# Fitting a helical minibinder to a protein kinase

This site on a eukaryotic non-specific serine/threonine protein kinase mixes hydrophobic side chains, charged groups and exposed backbone across strands and loops. A binder must cover the greasy parts while replacing the hydrogen bonds that polar groups would otherwise make with water.

Target sequence: MSRPAAATHFHKSKTLDNKYILGDEIGKGAYGRVYKGLDLDNGGVVAIKQVSLENIPQEDLNIIMQEIDLLKNLNHKNIVKYLGSLKTKTHLHIILEYVENGSLANIIKPTKFGPFPETLVAFYITQVLEGLVYLHEQGVIHRDIKGANILMTKEGRVKLADFGVATKLNEADLNTHSVVGTPYWMAPEAYD

Starting 63-residue binder: SKELYQRVIDRAEKLLERVPDDPELRAYIKEIIEELKEAKEKGIPPEDAKDAIFEVYDLEEKL

This is the structural model for those sequences.
């Protein structure tokens, strides 16, 4: 990275509800863009998913609100942490834990010709499975487990993300489905 | 606000300790530190200094 020349300039800017500063875009999703952000209270870096509410179909809004509801109630080292949300007339901002190294799909793809140690792969898979066990204990089925939805921290911790298609089972469904034993919904592509 | 700047300054100073043999990068980090100290002293709202603040975190992520 080259040296920037403008380090001495302060420019008028805006906050989100005096709680966050929006930084650079770091990704795009189906319903909006994802930005790096700063938490003004503790100085920590966050991810901010920004969703336009203008002309949004109700079906899409319901999916987004379902993701928020699911994430609010989850707390596990292998699940991306929900930190809060902020709604304006035009946008919904979902504040999430920032995961530095991005998705596993992007990390694995460039190493197609290089060795990827089997013990490291096993270490990542173990963490994915720990996250999945936790989700099942909470009655949550993540219907879209794939490399793009598996994030990794700088320290090598795996985080499951993107719960837009996940389903929360109610108690009646849990009791009914457990009678026959545990069916496995295992597609090899979904695990990648 | 002054506490936020001091946290970012402390992080940048720790970065400087980890980059012993790159004079150009060390000089750059020192410039960022001085800009943050100026912002803290003058009471600049953090959102108006966000480029300097995020640069510390971006460097920390790379190094």
């Amino acid at each position: 990275m080259s040296r920037p020349a403008a380090a001495t300039h302060f420019h008028k800017s805006k906050t989100l509800d005096n709680k966050y500063i929006l930084g650079d875009e770091i990704g795009k999703g189906a319903y909006g863009r994802v930005y790096k952000g700063l938490d003004l209270d503790n100085g920590g870096v966050v991810a901010i998913k920004q969703v336009s509410l203008e002309n949004i179909p109700q079906e899409d809004l319901n999916i987004i609100m379902q993701e928020i509801d699911l994430l609010k109630n989850l707390n596990h080292k292998n699940i991306v942490k929900y930190l809060g949300s902020l709604k304006t007339k035009t946008h919904l901002h979902i504040i999430l834990e920032y995961v530095e190294n991005g998705s596993l799909a992007n990390i694995i793809k460039p190493t197609k010709f290089g060795p990827f140690p089997e013990t490291l792969v096993a270490f990542y898979i173990t963490q994915v499975l720990e996250g999945l066990v936790y989700l099942h204990e909470q009655g949550v089925i993540h219907r879209d487990i794939k490399g793009a939805n598996i994030l990794m921290t700088k320290e090598g911790r795996v985080k499951l993300a993107d719960f837009g298609v996940a389903t929360k089972l109610n108690e009646a469904d849990l009791n009914t489905h457990s009678v026959v034993g545990t069916p496995y919904w295992m597609a090899p592509e979904a695990y990648d | 606000s002054k506490e936020l700047y001091q946290r970012v300054i402390d992080r940048a100073e720790k970065l400087l300790e980890r980059v012993p043999d790159d004079p150009e990068l060390r000089a750059y980090i020192k410039e960022i530190i001085e800009e943050l100290k100026e912002a803290k002293e003058k009471g600049i709202p953090p959102e108006d200094a966000k480029d300097a603040i995020f640069e510390v975190y971006d460097l920390e992520e790379k190094l």

All structures and binding effects here are computed, and none is measured. Each variant is built on, and compared with, the best design so far. Residues belong to the binder unless assigned to the target.

## E35L+I44L+D51L

E35 in helix 2 and I44 in the following loop lie against target F10, with E35 also meeting target T8. D51 in helix 3 grazes target H11. Predicted affinity falls sharply, and the variant cannot be placed reliably, so no contacts are available to explain the loss.

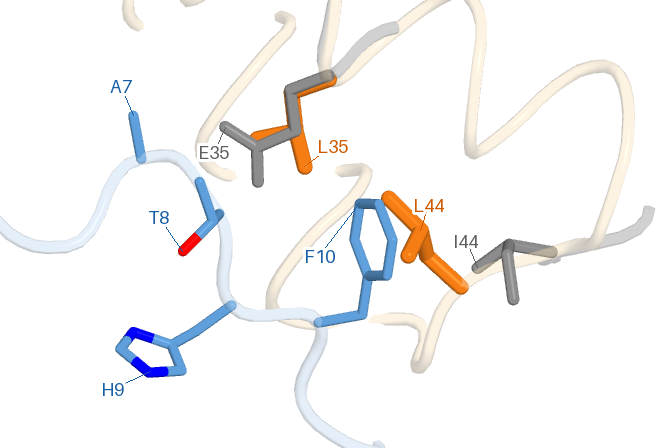
E35L+I44L overlaid on the earlier pose near target T8 and F10, with old side chains gray, new ones orange and target residues blue. Here and below, any dashes link polar atoms that lie close in one sampled model; the text follows the consensus of the predictions, so the two can differ.

## R7Q+E35D

R7 in helix 1 rests on target N42 and hydrogen-bonds to its backbone, while E35 touches target T8 and F10. This variant is predicted to bind more tightly and is carried forward. Q7 keeps the hydrogen bond, and D35 meets target H9 and forms a salt bridge with target R3. The shorter acid may position its charge better, although neither substitution is tested alone.

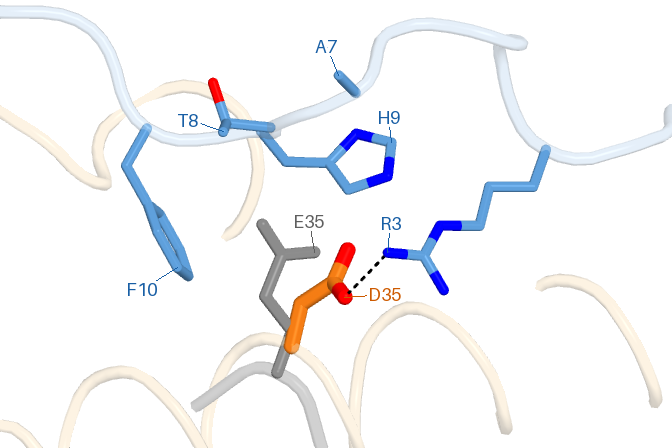
E35D with target R3, H9 and F10.

## E38R+I44G+D58E

E38 in helix 2 and I44 both contact target F10. D58 in helix 3 pairs with target K36, near the like charge of target D24. A much weaker binder is expected, with no dependable binding geometry. One possible cause is that glycine uncovers the target's aromatic ring and loosens the binder's loop.

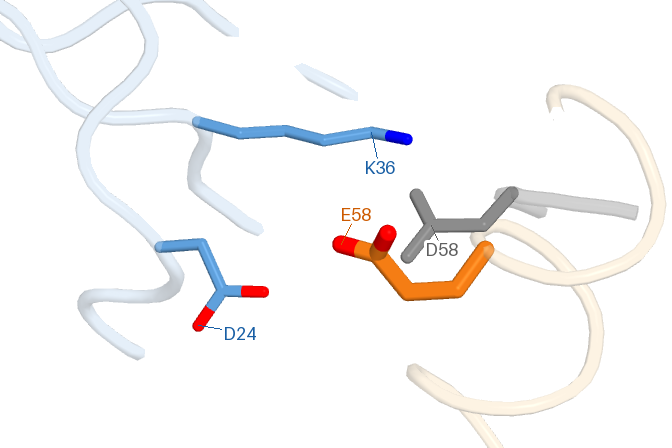
D58E with target D24 and K36.

## Y57L

Y57 in helix 3 covers target L38 and V45 and hydrogen-bonds to the backbone of target G43. Predicted affinity rises, and leucine is kept. L57 retains both hydrophobic contacts, while R11 now bonds to that backbone and F54 gains contact with target I21. The smaller side chain probably lets its neighbors settle more closely.

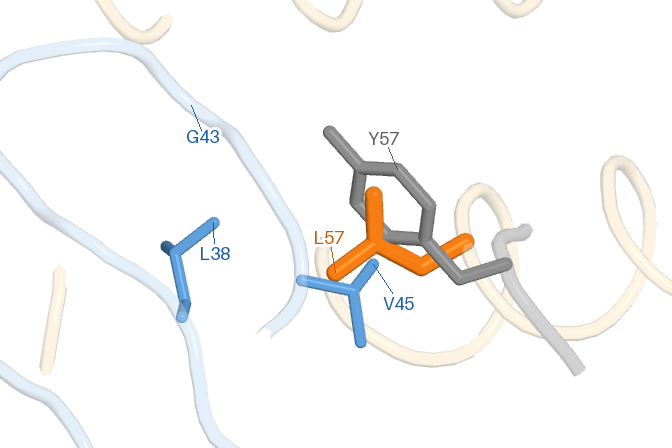
Y57L with target L38, G43 and V45.

## D51E

D51 only brushes target H11. Predicted affinity is essentially unchanged, and aspartate stays. Glutamate makes the same glancing contact, suggesting that extra length offers little here.

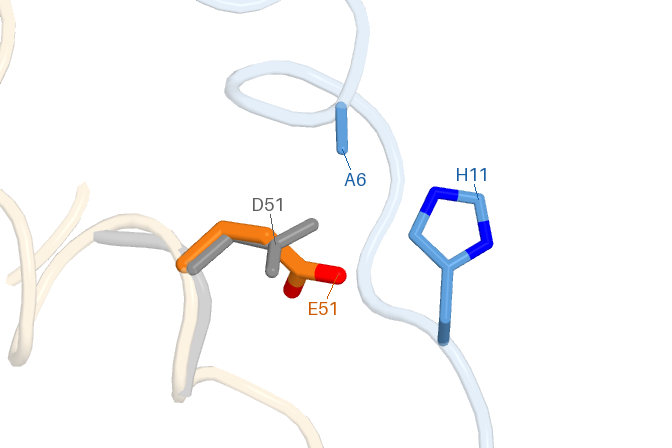
D51E with target A6 and H11.

## E34K+I44L+K50R

E34 in helix 2 has no lasting target contact, and I44 touches target F10. K50 in helix 3 lies along target I21 and bonds to the backbone of target L22. The variant is predicted to bind much more weakly. R50 adds contacts with target F10 and G23, but the binder shifts, and L44 and E38 lose hold of target F10. The new contacts apparently cannot make up for disturbed packing around this ring.

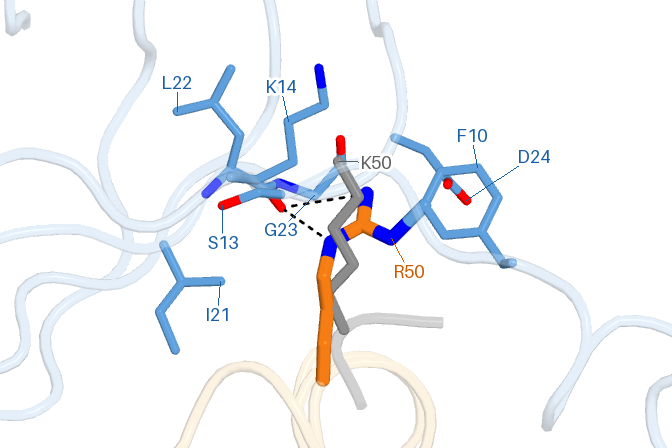
K50R with target F10, I21, L22 and G23.

## E47Q+L57A+K62R

In helix 3, E47 contacts target S13, K14, T15 and I21, L57 covers target L38 and V45, and K62 has no regular partner. These substitutions are expected to hurt badly, and the binder's placement becomes uncertain. Alanine may be too small to cover the hydrophobic patch, though losing the charge of E47 could also matter.

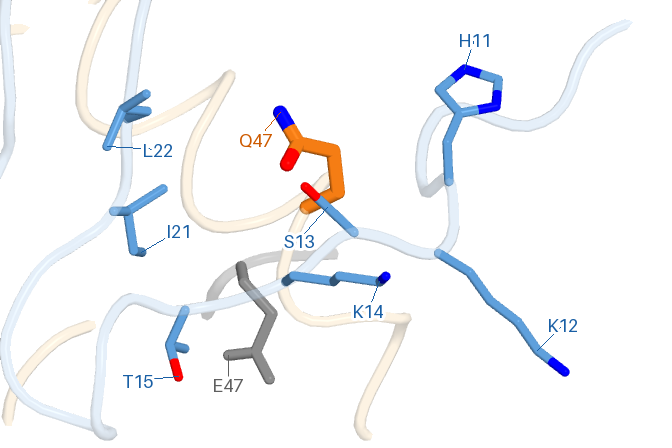
E47Q overlaid on the earlier pose near target S13, K14, T15 and I21.

## E47L+A49L+D58N

E47 lies along target S13 to T15, nearby A49 sits against target F10, and D58 pairs with target K36. Predicted affinity drops steeply, leaving no trustworthy pose. L49 might crowd the ring, and neutral N58 cannot form a salt bridge, but the effects are inseparable here.

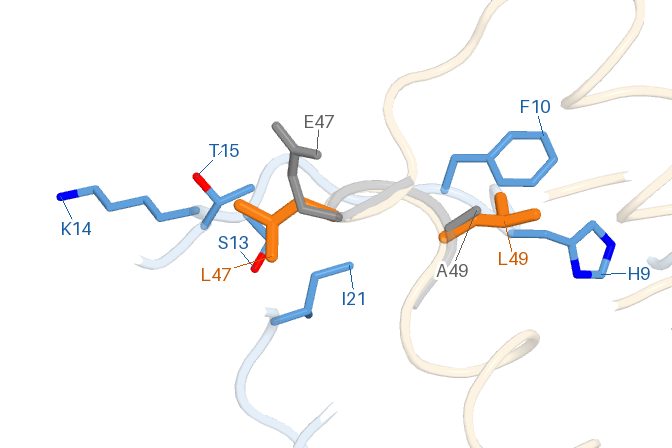
E47L+A49L overlaid on the earlier pose near target F10, S13 and I21.

## I44V+E47A

I44 meets target F10, and E47 spans target S13 to T15 and I21. The variant is expected to be a weaker binder. V44 still reaches the ring, whereas A47 loses target K14 and T15, and the hydrogen bond from D35 to target H9 disappears. Thinner coverage of this target loop is a plausible cause.

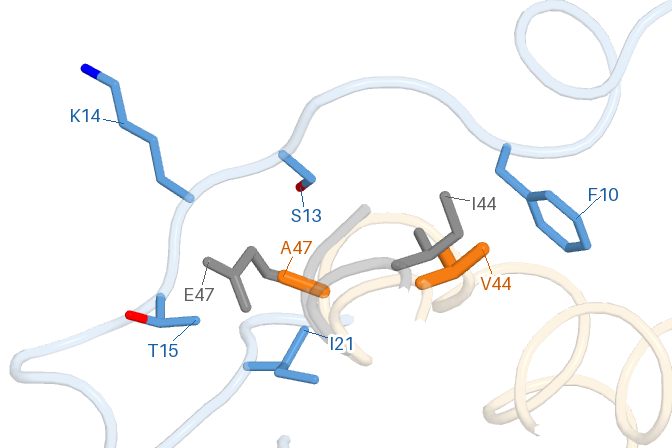
I44V+E47A with target F10, S13, K14, T15 and I21.

## K50L+D51I

K50 contacts target I21 and the backbone of target L22, while D51 skims target H11. Binding is predicted to be far weaker, and no reliable complex emerges. Leucine lacks lysine's hydrogen-bonding tip, which may matter, although isoleucine could share the blame.

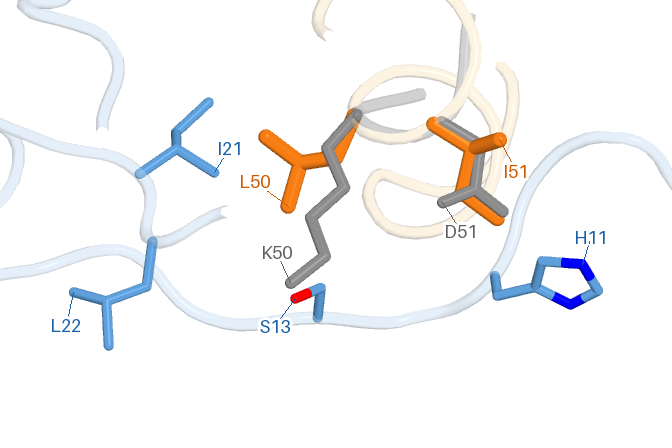
K50L+D51I overlaid on the earlier pose near target H11, I21 and L22.

## D48N+D51E

D48 in helix 3 touches target H11 and K12, makes a backbone-to-backbone hydrogen bond with the former, and bonds to the backbone of target S13. D51 hardly reaches target H11. Predicted affinity holds steady, and the variant is not adopted. These contacts all persist, so the charge at position 48 seems dispensable.

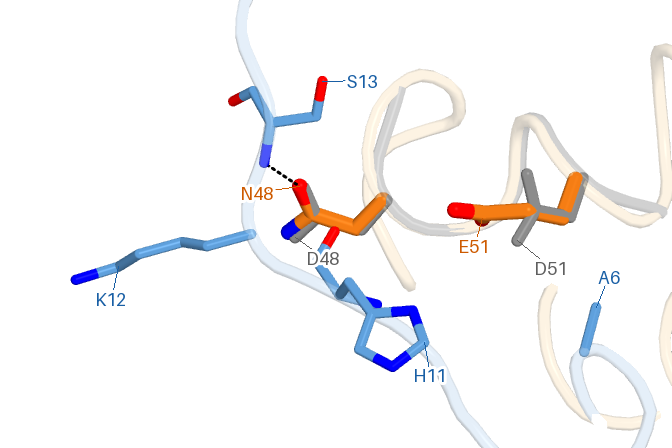
D48N+D51E with target H11, K12 and S13.

## L4F+F54M

L4 in helix 1 lightly touches target L38, L40 and G43. F54 in helix 3 spreads across the target strands at I21 to G23 and K36 to L38. The pair is expected to hurt greatly. F4 packs more fully against its partners, but M54 keeps only target K36 and L38, and Q7 loses its hydrogen bond. Flexible methionine probably cannot replace a broad ring lying over strand glycines.

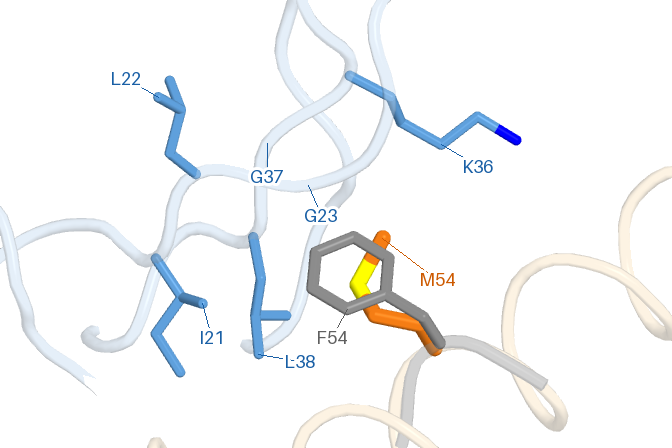
F54M with target I21 to G23 and K36 to L38.

## R11M+E34R+E60M

R11 in helix 1 bonds to the backbone of target G43, E34 has no stable partner, and E60 in helix 3 grazes target K154. Predicted affinity falls a long way. M60 makes a backbone hydrogen bond to target K154, but neither M11 nor R34 engages the target, and E38 leaves target F10. Losing the arginine's hydrogen bond may contribute.

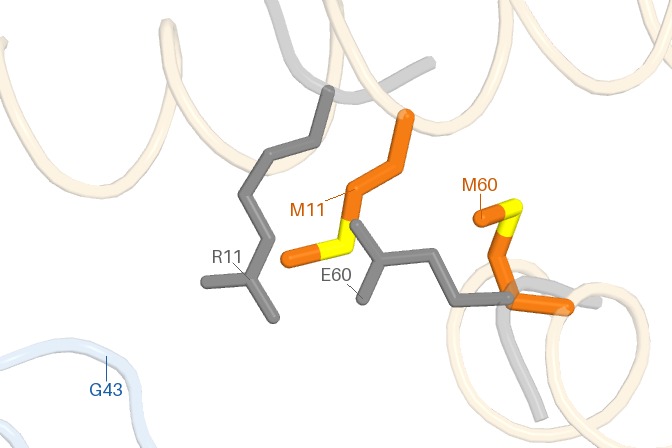
R11M+E60M with target G43.

## V8F+D48N+E61D

V8 in helix 1 makes no sustained target contact, and D48 holds target H11 to S13. E61 in helix 3 forms a salt bridge with target K36 and hydrogen bonds with target Y98 and K154. This variant is expected to be a stronger binder and becomes the best design so far. F8 reaches target L38 and G43, N48 and D61 preserve their predecessors' contacts, and E31, I32 and E55 gain interactions with target R3. The added hydrophobic cover is a likely contributor, though it is not isolated.

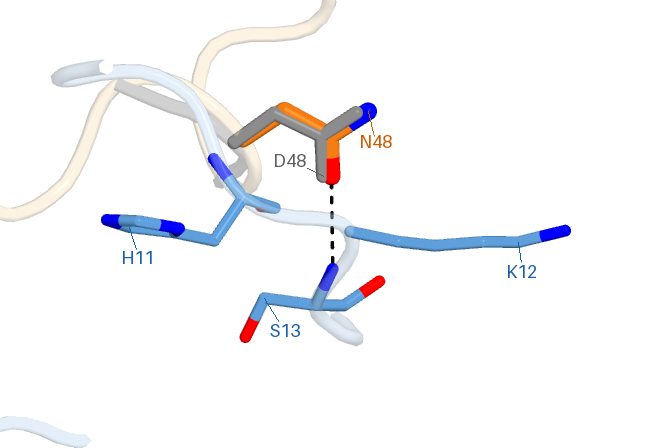
D48N with target H11, K12 and S13.

## F8L+L63A

F8 rests on target L38 and G43, and the terminal L63 brushes target K154. The variant is predicted to bind far more weakly. A63 stays peripheral, but L8 disengages, the binder shifts, and Y28, E31 and I32 lose contacts with target R3. This suggests that phenylalanine's reach matters, without excluding a role for L63.

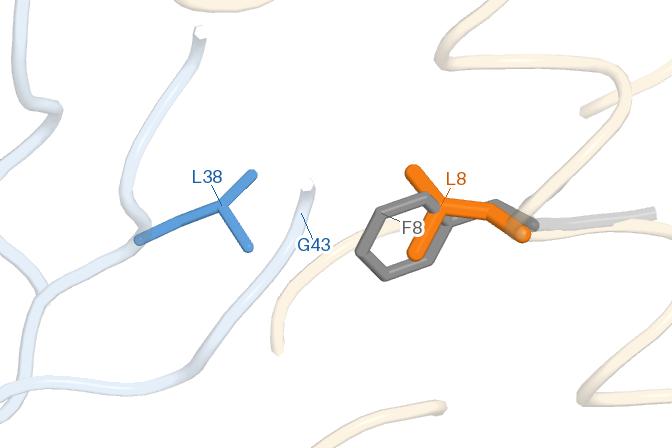
F8L with target L38 and G43.

## A39V+E60R

A39 in helix 2 touches target F10, and the backbone of E60 bonds to target K154. Predicted affinity plunges, and the bound arrangement is unresolved. Branched valine may crowd the ring, or arginine may repel the target lysine.

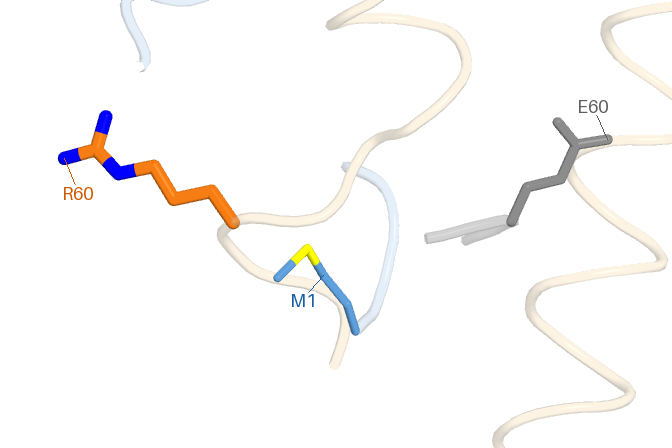
E60R overlaid on the earlier pose, with target M1.

## Q7F+P46E+D58S

Q7 bonds to the backbone of target N42, P46 early in helix 3 meets target L40, and D58 pairs with target K36. Much weaker binding is predicted, without a credible pose. Giving up a hydrogen-bonding side chain, a rigid proline or a salt bridge could each contribute.

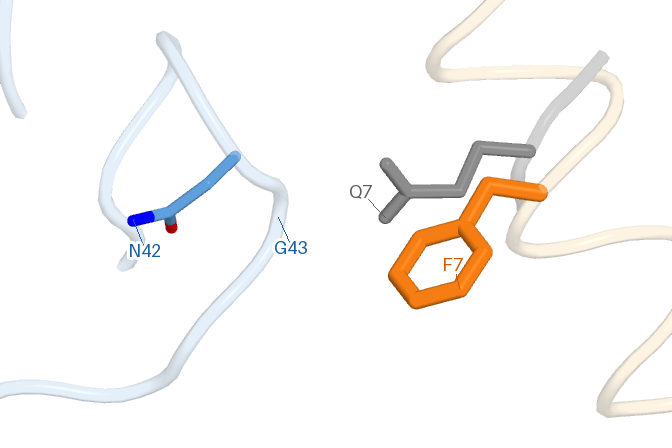
Q7F with target N42 and G43.

## What this target wants from a binder

The best design overall carries R7Q+V8F+E35D+D48N+Y57L+E61D. It has a confidently modelled interface and is predicted to bind far more tightly than the start.

Final sequence: SKELYQQFIDRAEKLLERVPDDPELRAYIKEIIEDLKEAKEKGIPPENAKDAIFEVLDLEDKL

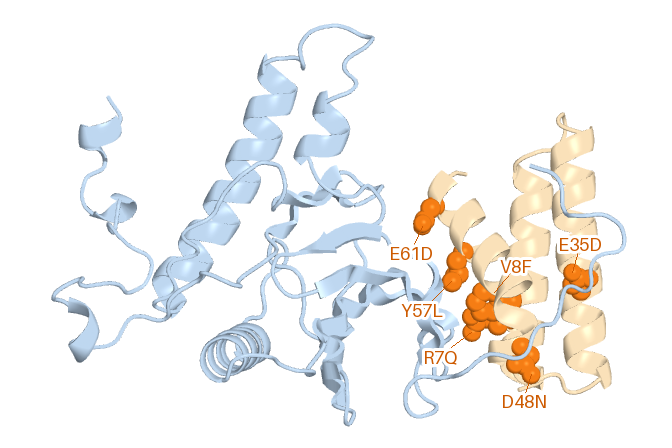
The final complex, with the target pale blue, the binder pale orange and side chains that differ from the start as orange spheres.

The predictions favor hydrophobic cover around target L38, with phenylalanine at binder positions 8 and 54 and leucine at 57. Target F10 appears best served by the binder's I44 and E38 together with the small A39 and A49.

Around these patches, the favored design offers hydrogen bonds to the target backbone from Q7, R11, K50 and either aspartate or asparagine at 48. It keeps the long E47 against the target loop, and places acids at 35, facing target R3, and at 58 and 61, facing target K36.

The predictions argue against crowding or uncovering target F10, shrinking the favored hydrophobic side chains, and replacing engaged polar groups with greasy ones. Most substitutions are tested in combination, so these preferences for individual positions remain inferences.